User: A single tryptophan stands out in the binding site on this target, the STAS/SEC14 domain-containing protein from Sphingomonas chungangi. It shares the site with oily side chains and a few positive charges. Here are the two chains, each numbered from its first residue.
Target: MIERVWDEETGIIYVSGLGEWTQADVDDHYSALRRMIGDLRREGKPIRVLSDISQATRQGYAREEHILTQMRRTFRAGDRVAMVTAGASDKAYVRSIVTGLDIAVFASKLPAEMWLLLDEVGAPPPSP
Starting binder: RRRRRRRRFYRRIMGLMEAILRRAEENGNYWDAIDAMDALSDDANTEEEQREAEEALREYLEA

A model of the two together, with the target as the first chain:
Amino acid sequence: MIERVWDEETGIIYVSGLGEWTQADVDDHYSALRRMIGDLRREGKPIRVLSDISQATRQGYAREEHILTQMRRTFRAGDRVAMVTAGASDKAYVRSIVTGLDIAVFASKLPAEMWLLLDEVGAPPPSP
Amino acid sequence: RRRRRRRRFYRRIMGLMEAILRRAEENGNYWDAIDAMDALSDDANTEEEQREAEEALREYLEA
Repeated sequence: MIERVWDEETGIIYVSGLGEWTQADVDDHYSALRRMIGDLRREGKPIRVLSDISQATRQGYAREEHILTQMRRTFRAGDRVAMVTAGASDKAYVRSIVTGLDIAVFASKLPAEMWLLLDEVGAPPPSP
Repeated sequence: RRRRRRRRFYRRIMGLMEAILRRAEENGNYWDAIDAMDALSDDANTEEEQREAEEALREYLEA
């Protein structure tokens, strides 16, 4: 199951991914997420996403490649995306998958939220 | 009360994180700083854990 909710107070789109996902789950999620992001961009608002996957299973190669394709189609330079994993082992795994994208991977939700809320200095440098 | 105390905590932590990242940008170790802040702020749910996280981040910044 993948859910998403816009929090107007923080300006963060909170995504929660639980368990194992079908391709339809992924497609439906990214279709809805792109609509949310499109609305926010039209309003001149920055895009800040916290994706909590700490309760998700590892999805397997084919699904992960599909998710990466969806991420590339969805996020642009200047967007801030933080992924939150269950712990250090999953953090390293997820980081290896999203290498080359401007996505920060955390093992804890608090620093991820705070990083997303930083305005000027917190933006990641461009990928090499 | 919980929200107000939480906002004050968030403001303090964000100030420390901003300073740490400014230094990291200058030093070319931005991603190492992100990882350090992740480890130092882990599971700060109680007031005591929050004070410990704040102190650890301050020590990291001042090192």
What does the binder do there before anything is changed?

Expert: Everything here about structure and binding is computed, not measured, so whether any of these designs really binds is unknown. In the model, the tryptophan is the target's Trp115, and the binder's Tyr30 hydrogen-bonds to it. Tyr30 lies on the binder's second helix, as do Ile34, which rests against the target's Phe106 and Trp115, and two acids. Asp35 forms salt bridges with the target's Lys91 and Arg95. Asp38 pairs with Lys91 and also hydrogen-bonds to the backbone of Ala107 and Ser108. The binder's first helix brings Phe9, Tyr10, Met14 and Met17 to a greasy patch that includes the target's Leu110, Met114 and Leu117. The third helix makes no steady contact.

User: The first round changes two residues on helix 1, Met14Leu and Glu18Gln. Does this variant gain or lose affinity for the target compared with the starting design?

Expert: Neither; affinity is predicted to be conserved, so the starting design remains the incumbent. Leu14 keeps all of Met14's contacts, with the target's Met114, Leu117 and Leu118. Position 18 shifts from Val121 to Leu118. A likely reason for the tie is that leucine and methionine are both oily and similar in size.

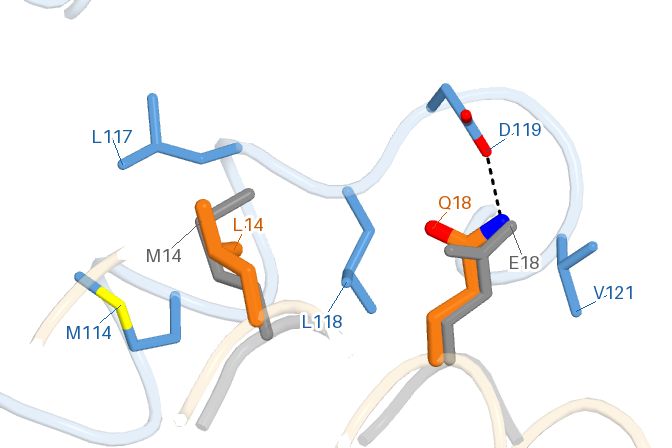
Met14Leu and Glu18Gln, with the old side chains in gray, the new ones in orange and target residues including Met114, Leu117, Leu118 and Val121 in blue. Each close-up shows one of several predicted models, with close polar atoms joined by dashes; the description keeps to bonds found in a majority of the models.

User: The next round pairs Met14Leu with Ile34Leu on helix 2. Does that help or harm the binder's binding?

Expert: It helps, by prediction, and both substitutions carry forward. Leu14 again reproduces the methionine's contacts, and Leu34 still covers the target's Phe106 and Trp115, as Ile34 did. Both changes swap one oily side chain for another, so the contacts don't show where the gain comes from, and the pair can't be split.

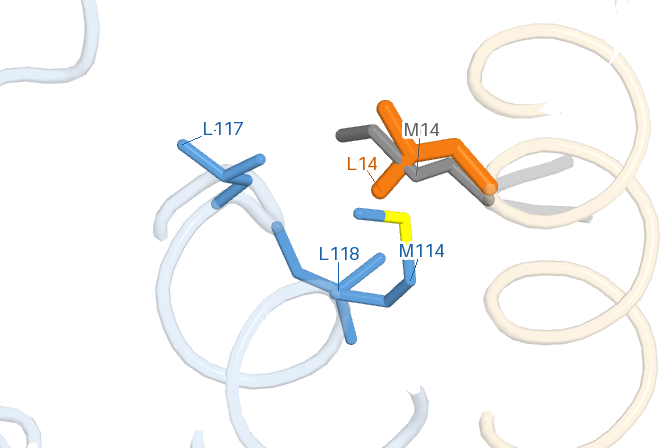
Met14Leu beside the target's Met114, Leu117 and Leu118.

User: Now Asp42Asn, in the loop after helix 2, together with Ala56Gly on helix 3. How does this affect the binder compared with the incumbent?

Expert: It probably outperforms the incumbent, and both substitutions are kept. Residue 42 sits at the edge of the interface, lightly touching the target's Ser108 and Leu110, and asparagine adds a light touch on Pro111. Position 56 has no steady contact before or after. Elsewhere, the binder's Glu18 now reaches Leu118. One possible factor is that asparagine stays polar while shedding a negative charge, but these small shifts hardly account for the result.

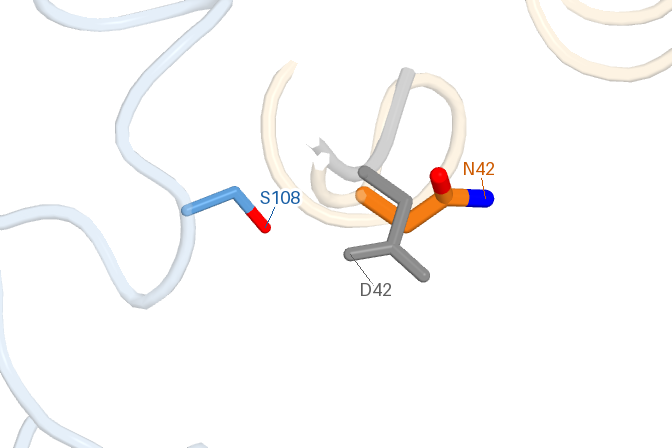
Asp42Asn near the target's Ser108.

User: Glu18Trp and Asp38Asn come together in this round. Does the variant gain or lose affinity compared with the incumbent?

Expert: It loses affinity, and the predicted drop is large, so neither substitution is kept. In the incumbent, Glu18 lies against the target's Leu118 and Val121, while Asp38 holds its salt bridge to Lys91 and its hydrogen bonds to the backbone of Ala107 and Ser108. The variant can't be placed reliably on the target, so its new contacts can't be read. Asparagine has no charge to offer Lys91, which probably contributes, though Glu18Trp may share the blame.

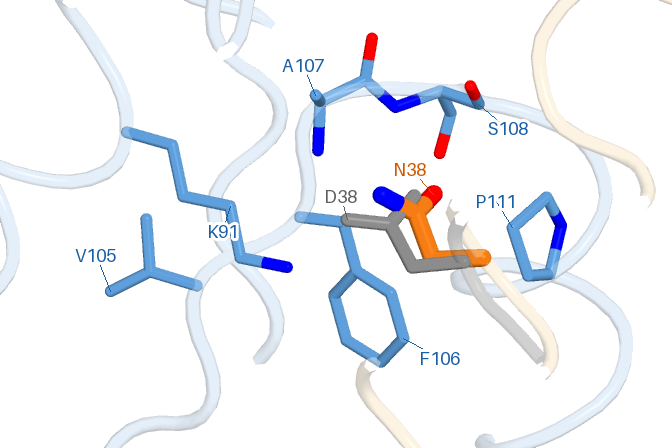
Asp38Asn, laid onto the earlier design's pose, with the target's Lys91, Phe106, Ala107, Ser108 and Pro111.

User: This round goes to the two ends of the binder, with Arg1Ser and Glu62Ala. Do they help or harm binding?

Expert: They help, according to the prediction, and both carry forward. Neither position has a steady contact with the target, before or after. The one recorded gain in the model is at Ile13 on helix 1, which now meets the target's Leu110. That is far from an explanation, so the cause stays open.

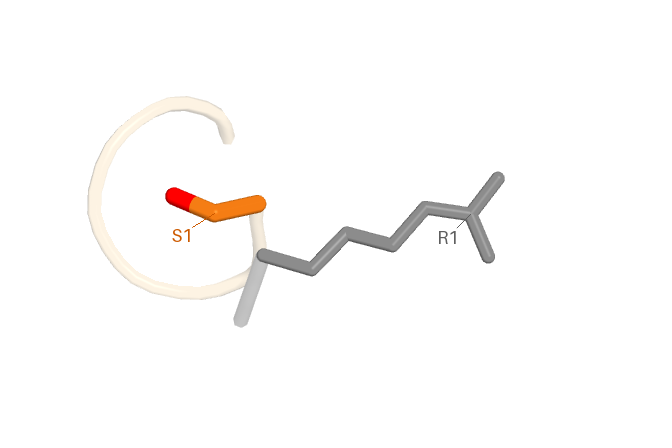
Arg1Ser, with no target residue close enough to be drawn.

User: Asp35Glu on helix 2 and Ala53Tyr on helix 3 are next. How do they affect the binder compared with the incumbent?

Expert: The variant probably underperforms the incumbent, and both substitutions are dropped. Glu35 keeps the salt bridges to the target's Lys91 and Arg95, and Tyr53 rests on Leu110, which Ala53 only grazed. Tyr30 also gains a hydrogen bond to the backbone of Val121. Against that, Ile13 loses Leu110, Glu18 loses Leu118, and Asp43 loses its hydrogen bond to the backbone of Lys109. Perhaps the larger side chains disturb their surroundings, but the pair doesn't show which one matters.

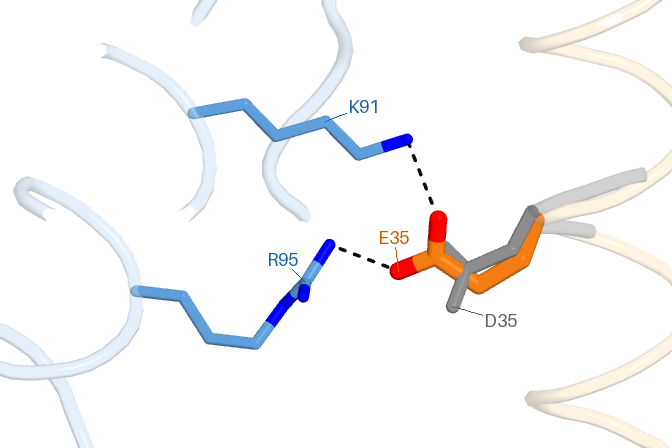
Asp35Glu facing the target's Lys91 and Arg95.

User: Back on helix 1, the round combines Leu14Trp with Glu18Ala. Does this variant gain or lose affinity compared with the incumbent?

Expert: It loses affinity, by a wide predicted margin, and the incumbent stands. Trp14 touches the same three target residues as Leu14: Met114, Leu117 and Leu118. Ala18 keeps only a trace of Glu18's contact with Leu118, and nearby Ile13 comes away from Met114. Tryptophan's bulk may be hard to accommodate here, though the smaller side chain at 18 could matter too.

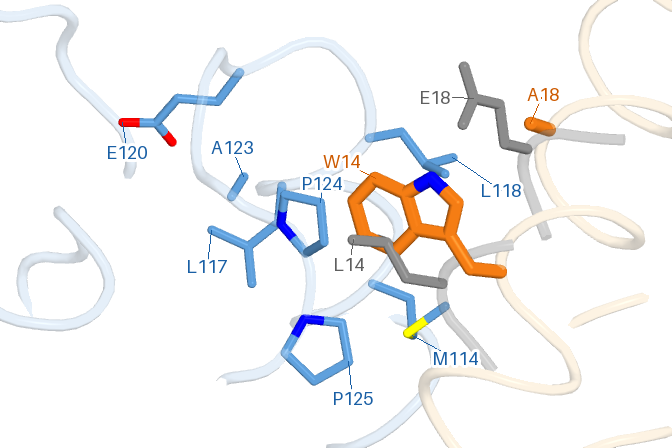
Leu14Trp and Glu18Ala near target residues including Met114, Leu117 and Leu118.

User: Tyr30Leu is now tried with Asp43Glu, in the loop after helix 2. Does this help or harm the binder's binding?

Expert: It harms it, with a large predicted loss, so both are rejected. Tyr30 gives up its hydrogen bond to the target's Trp115 and its contact with Pro125, and Leu30 rests on Val121 instead. Glu43 loses the hydrogen bond that Asp43 makes to the backbone of Lys109. Contacts from Tyr10, Leu14 and Ser41 thin out as well. Leucine has no polar group to replace the tyrosine's hydroxyl, a probable part of the loss, but the change at 43 is tangled up with it.

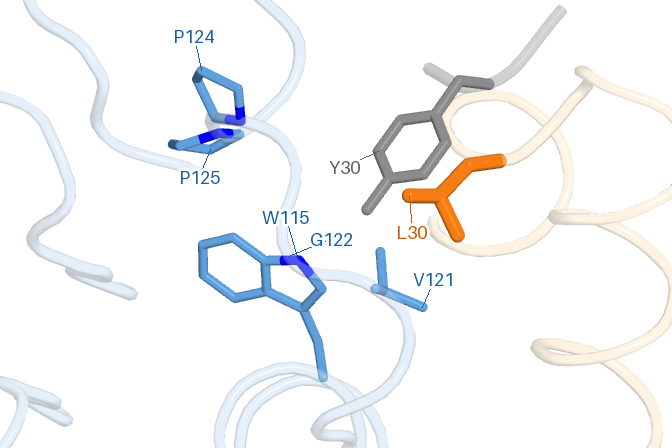
Tyr30Leu with the target's Trp115, Val121, Gly122, Pro124 and Pro125.

User: Two loop positions change in this round: Asn42His and Ala44Val. How do they affect the binder compared with the incumbent?

Expert: They probably make it underperform the incumbent, and neither is kept. In the incumbent, residue 42 shares a backbone-to-backbone hydrogen bond with the target's Leu110. With His42 that bond is gone, leaving a faint contact with Ser108. Val44 still covers Leu110, as Ala44 does, while Ile13 loses that same residue. Tyr30 gains a bond to the backbone of Val121. The lost backbone bond may weigh most, though the round can't separate the two substitutions.

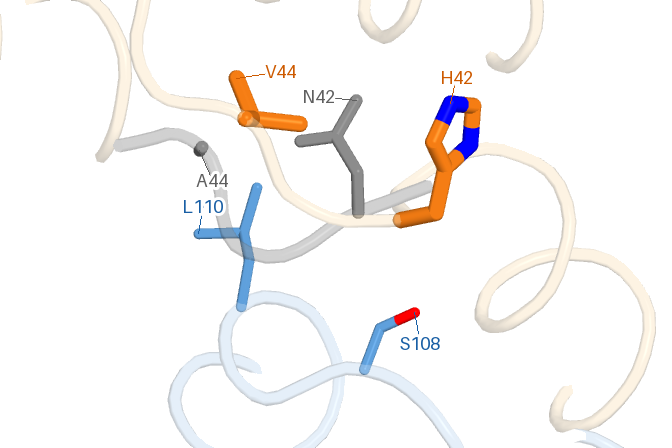
Asn42His and Ala44Val by the target's Ser108 and Leu110.

User: Asp38Glu and Asp43Gln make up this round. Does the variant gain or lose affinity compared with the incumbent?

Expert: It loses affinity, again with a large predicted drop, and the incumbent holds. Glu38 retains the salt bridge to the target's Lys91 and the side-chain hydrogen bonds around Ala107 and Ser108, but the binder's own backbone at 38 loses its bond to Ser108. Gln43 has no steady contact, so the bond to the backbone of Lys109 disappears. Phe9, Ile13 and Met17 each lose a contact too. Glutamate keeps the charge but is longer than aspartate, which may suit this spot less well; Asp43Gln is an equally plausible culprit.

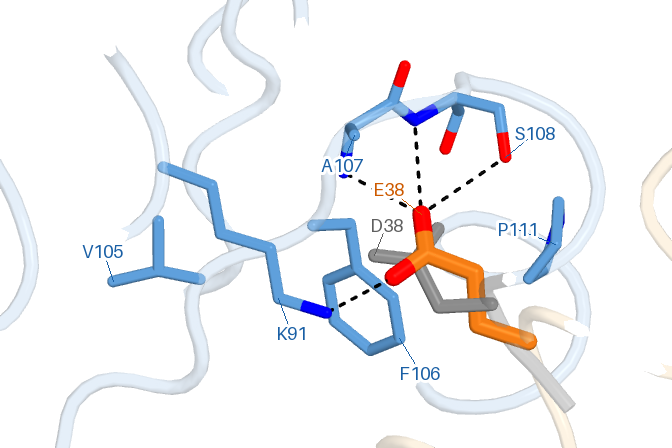
Asp38Glu with the target's Lys91, Phe106, Ala107, Ser108 and Pro111.

User: Helix 2 takes both substitutions here, Leu34Val and Ser41Leu. Do they help or harm binding?

Expert: They help, in the prediction, and both carry forward. Val34 keeps the target's Phe106 but gives up Trp115. Leu41 keeps Pro111 and adds Leu110. Asn42 now hydrogen-bonds to Ser108, and Tyr30 to the backbone of Val121, while Ile13, Met17 and Glu18 lose some contacts. A plausible reason is that leucine offers the oily Leu110 and Pro111 more greasy surface than serine can, although Leu34Val isn't tested apart from it.

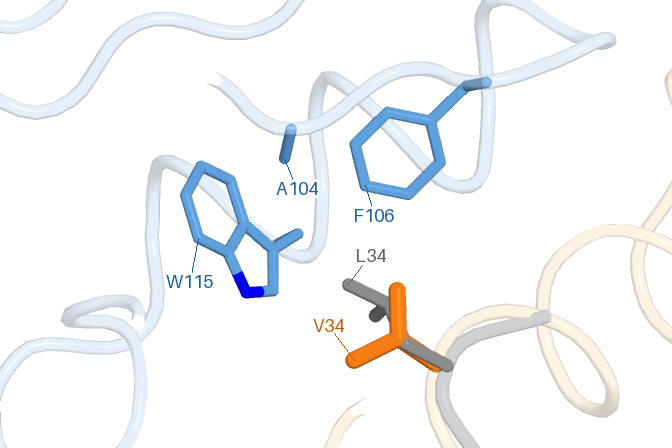
Leu34Val with the target's Ala104, Phe106 and Trp115.

User: Glu18Phe is paired with Leu41Met in this round. How does the pair affect the binder compared with the incumbent?

Expert: It probably underperforms the incumbent, and both substitutions are set aside. Phe18 leaves the target's Leu118 and Val121 for Gly122 and Ala123. Met41 keeps Leu110 and Pro111 and even adds Met114. Tyr30 trades its bond to the backbone of Val121 for one to the backbone of Pro124, and Arg22 loses Val121. Contacts are gained as well as lost, so they don't settle why the variant falls behind.

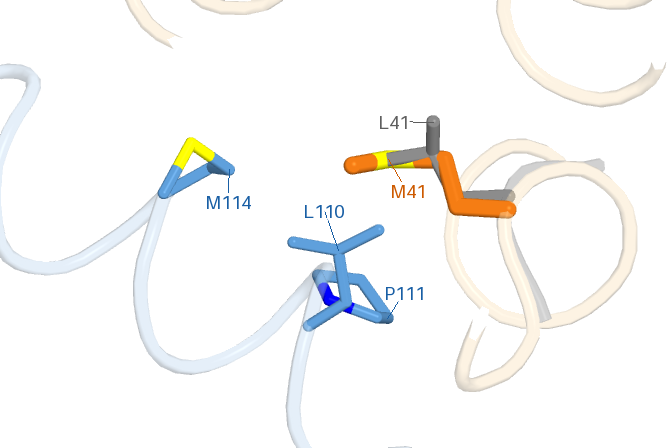
Leu41Met beside the target's Leu110, Pro111 and Met114.

User: Leu21Trp on helix 1 joins Tyr30Phe on helix 2. Does this variant gain or lose affinity compared with the incumbent?

Expert: It loses affinity, and heavily by prediction, so the incumbent stays. Trp21 widens its reach from the target's Val121 to Trp115 and Leu118 as well. Phe30 still rests on the prolines at 124 and 125, but Tyr30's hydrogen bonds to Trp115 and to the backbone of Val121 and Gly122 all vanish. Phenylalanine is tyrosine without the hydroxyl, so the missing polar group is a likely cause, with Leu21Trp as a possible accomplice.

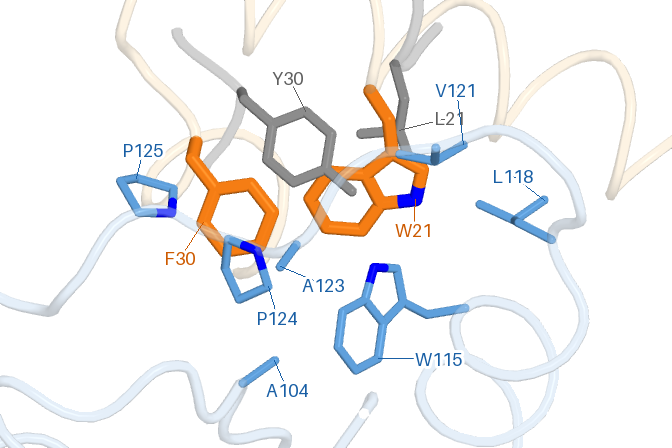
Tyr30Phe and Leu21Trp around target residues including Trp115, Leu118, Val121, Pro124 and Pro125.

User: This round exchanges charges along helix 1, with Glu18Arg and Arg22Glu. Does it help or harm the binder's binding?

Expert: Neither, really; the prediction puts it level with the incumbent, which is retained. In the incumbent, Arg22 forms a salt bridge with the target's Glu120 and touches Val121. In the variant, Arg18 takes over the bridge to Glu120 and lies against Leu118 and Val121, while Glu22 has no steady contact. One salt bridge replaces another, which fits the even result.

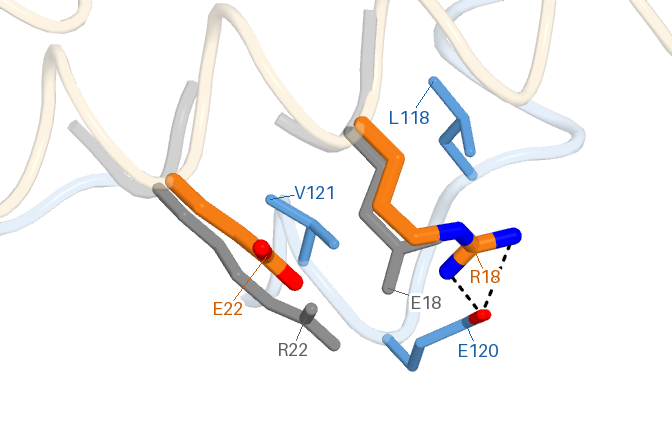
Glu18Arg and Arg22Glu near the target's Leu118, Glu120 and Val121.

User: Glu18Met and Asp35Gln are made together. How do they affect the binder compared with the incumbent?

Expert: The variant probably underperforms the incumbent by a wide margin, and neither substitution survives. The incumbent's Asp35 bridges the target's Lys91 and Arg95, while Glu18 makes only slight contact with Leu118 and Val121. With both changed, the model finds no dependable placement on the target. Glutamine is neutral and can't form those salt bridges, the likelier reason, but Glu18Met isn't ruled out.

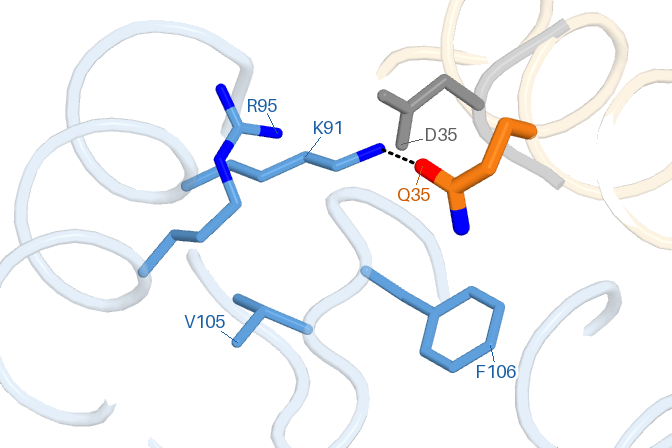
Asp35Gln with the target's Lys91, Arg95, Val105 and Phe106.

User: Leu14Met, a return to the original residue, comes with Asp38His. Does this variant gain or lose affinity compared with the incumbent?

Expert: It loses affinity, with another large predicted fall, and the incumbent is unchanged. Leu14's contacts with the target's Met114, Leu117 and Leu118 and Asp38's links to Lys91, Ala107 and Ser108 can't be traced in the variant, because its pose is unreliable. Histidine lacks aspartate's negative charge, which probably hurts opposite Lys91, though the pair leaves Leu14Met's share unknown.

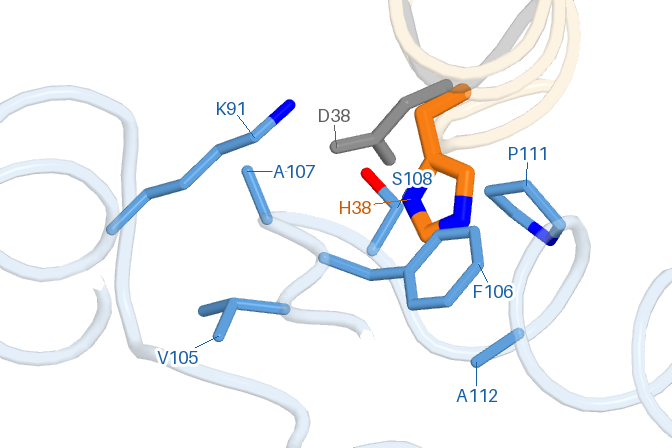
Asp38His, laid onto the earlier design's pose, with target residues including Lys91, Phe106, Ala107, Ser108 and Pro111.

User: Tyr10Lys on helix 1 is combined with Gln50Met on helix 3. Does this help or harm the binder's binding?

Expert: It helps, by prediction, and both substitutions carry forward. Lys10 gives up the target's Leu110 but keeps Met114, and position 50 has no steady contact either way. The gains appear at the binder's Trp31, which now hydrogen-bonds to the backbone of Pro125 and Pro126 and touches Ser127. Met17 loses Leu118, and Tyr30 loses its bond to the backbone of Val121. The new Trp31 contacts may contribute, but how either substitution would bring them about isn't clear.

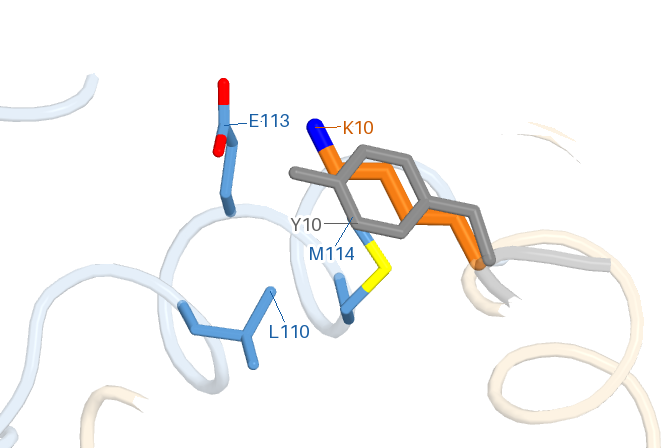
Tyr10Lys with the target's Leu110, Glu113 and Met114.

User: Glu25Tyr, near the end of helix 1, is tried with Ala44Trp in the loop. How does the pair affect the binder compared with the incumbent?

Expert: It probably underperforms the incumbent by a large margin, so both are dropped. Tyr25 exchanges light contact with the target's Val121 and Ala123 for Pro125, and Trp44 covers Leu110 and Met114. Meanwhile Asp43 loses Ser108 and its hydrogen bond to the backbone of Lys109. Bulky Trp44, right beside Asp43, may disturb it, though Glu25Tyr could also play a part.

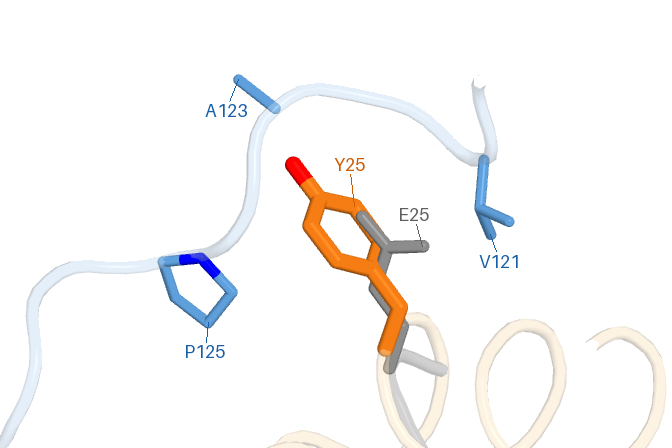
Glu25Tyr near the target's Val121, Ala123 and Pro125.

User: Which design is best overall, and what does this target want from a binder?

Expert: The best is the incumbent that carries Arg1Ser, Tyr10Lys, Met14Leu, Ile34Val, Ser41Leu, Asp42Asn, Gln50Met, Ala56Gly and Glu62Ala. It is predicted to bind far better than the starting design.
Final binder: SRRRRRRRFKRRILGLMEAILRRAEENGNYWDAVDAMDALLNDANTEEEMREAEEGLREYLAA

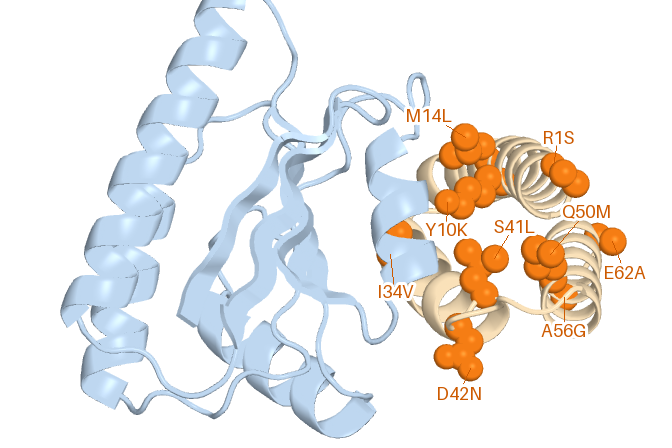
The whole final complex, with the target in pale blue, the binder in pale orange and the side chains that differ from the start as orange spheres.

The predictions favor acids on helix 2 facing the target's positive charges. Keep aspartate at 35 and 38: neutral replacements at either position come with large losses, and glutamate falls short at both despite keeping its salt bridges. Keep Asp43 as well, since its hydrogen bond to the backbone of Lys109 is lost in both of its failed replacements. Keep tyrosine at 30, where a polar aromatic side chain can bond to Trp115; leucine and phenylalanine both lose that bond and rank far behind.

Around Leu110, Pro111 and Met114, oily side chains of moderate size fare well, with leucine at 14 and 41 and valine at 34. Asparagine suits 42 better than histidine appears to. Position 18 tolerates glutamine or arginine, while its oily replacements all appear in losing pairs. Be wary of large aromatics at 14, 21 and 44, even when they add contacts.

Most of this rests on paired substitutions, so the blame within a pair is often unsettled. Trp31 and Phe9 make contacts in the final model but are never varied, so their importance is untested. The gains that come with changes away from the interface remain unexplained.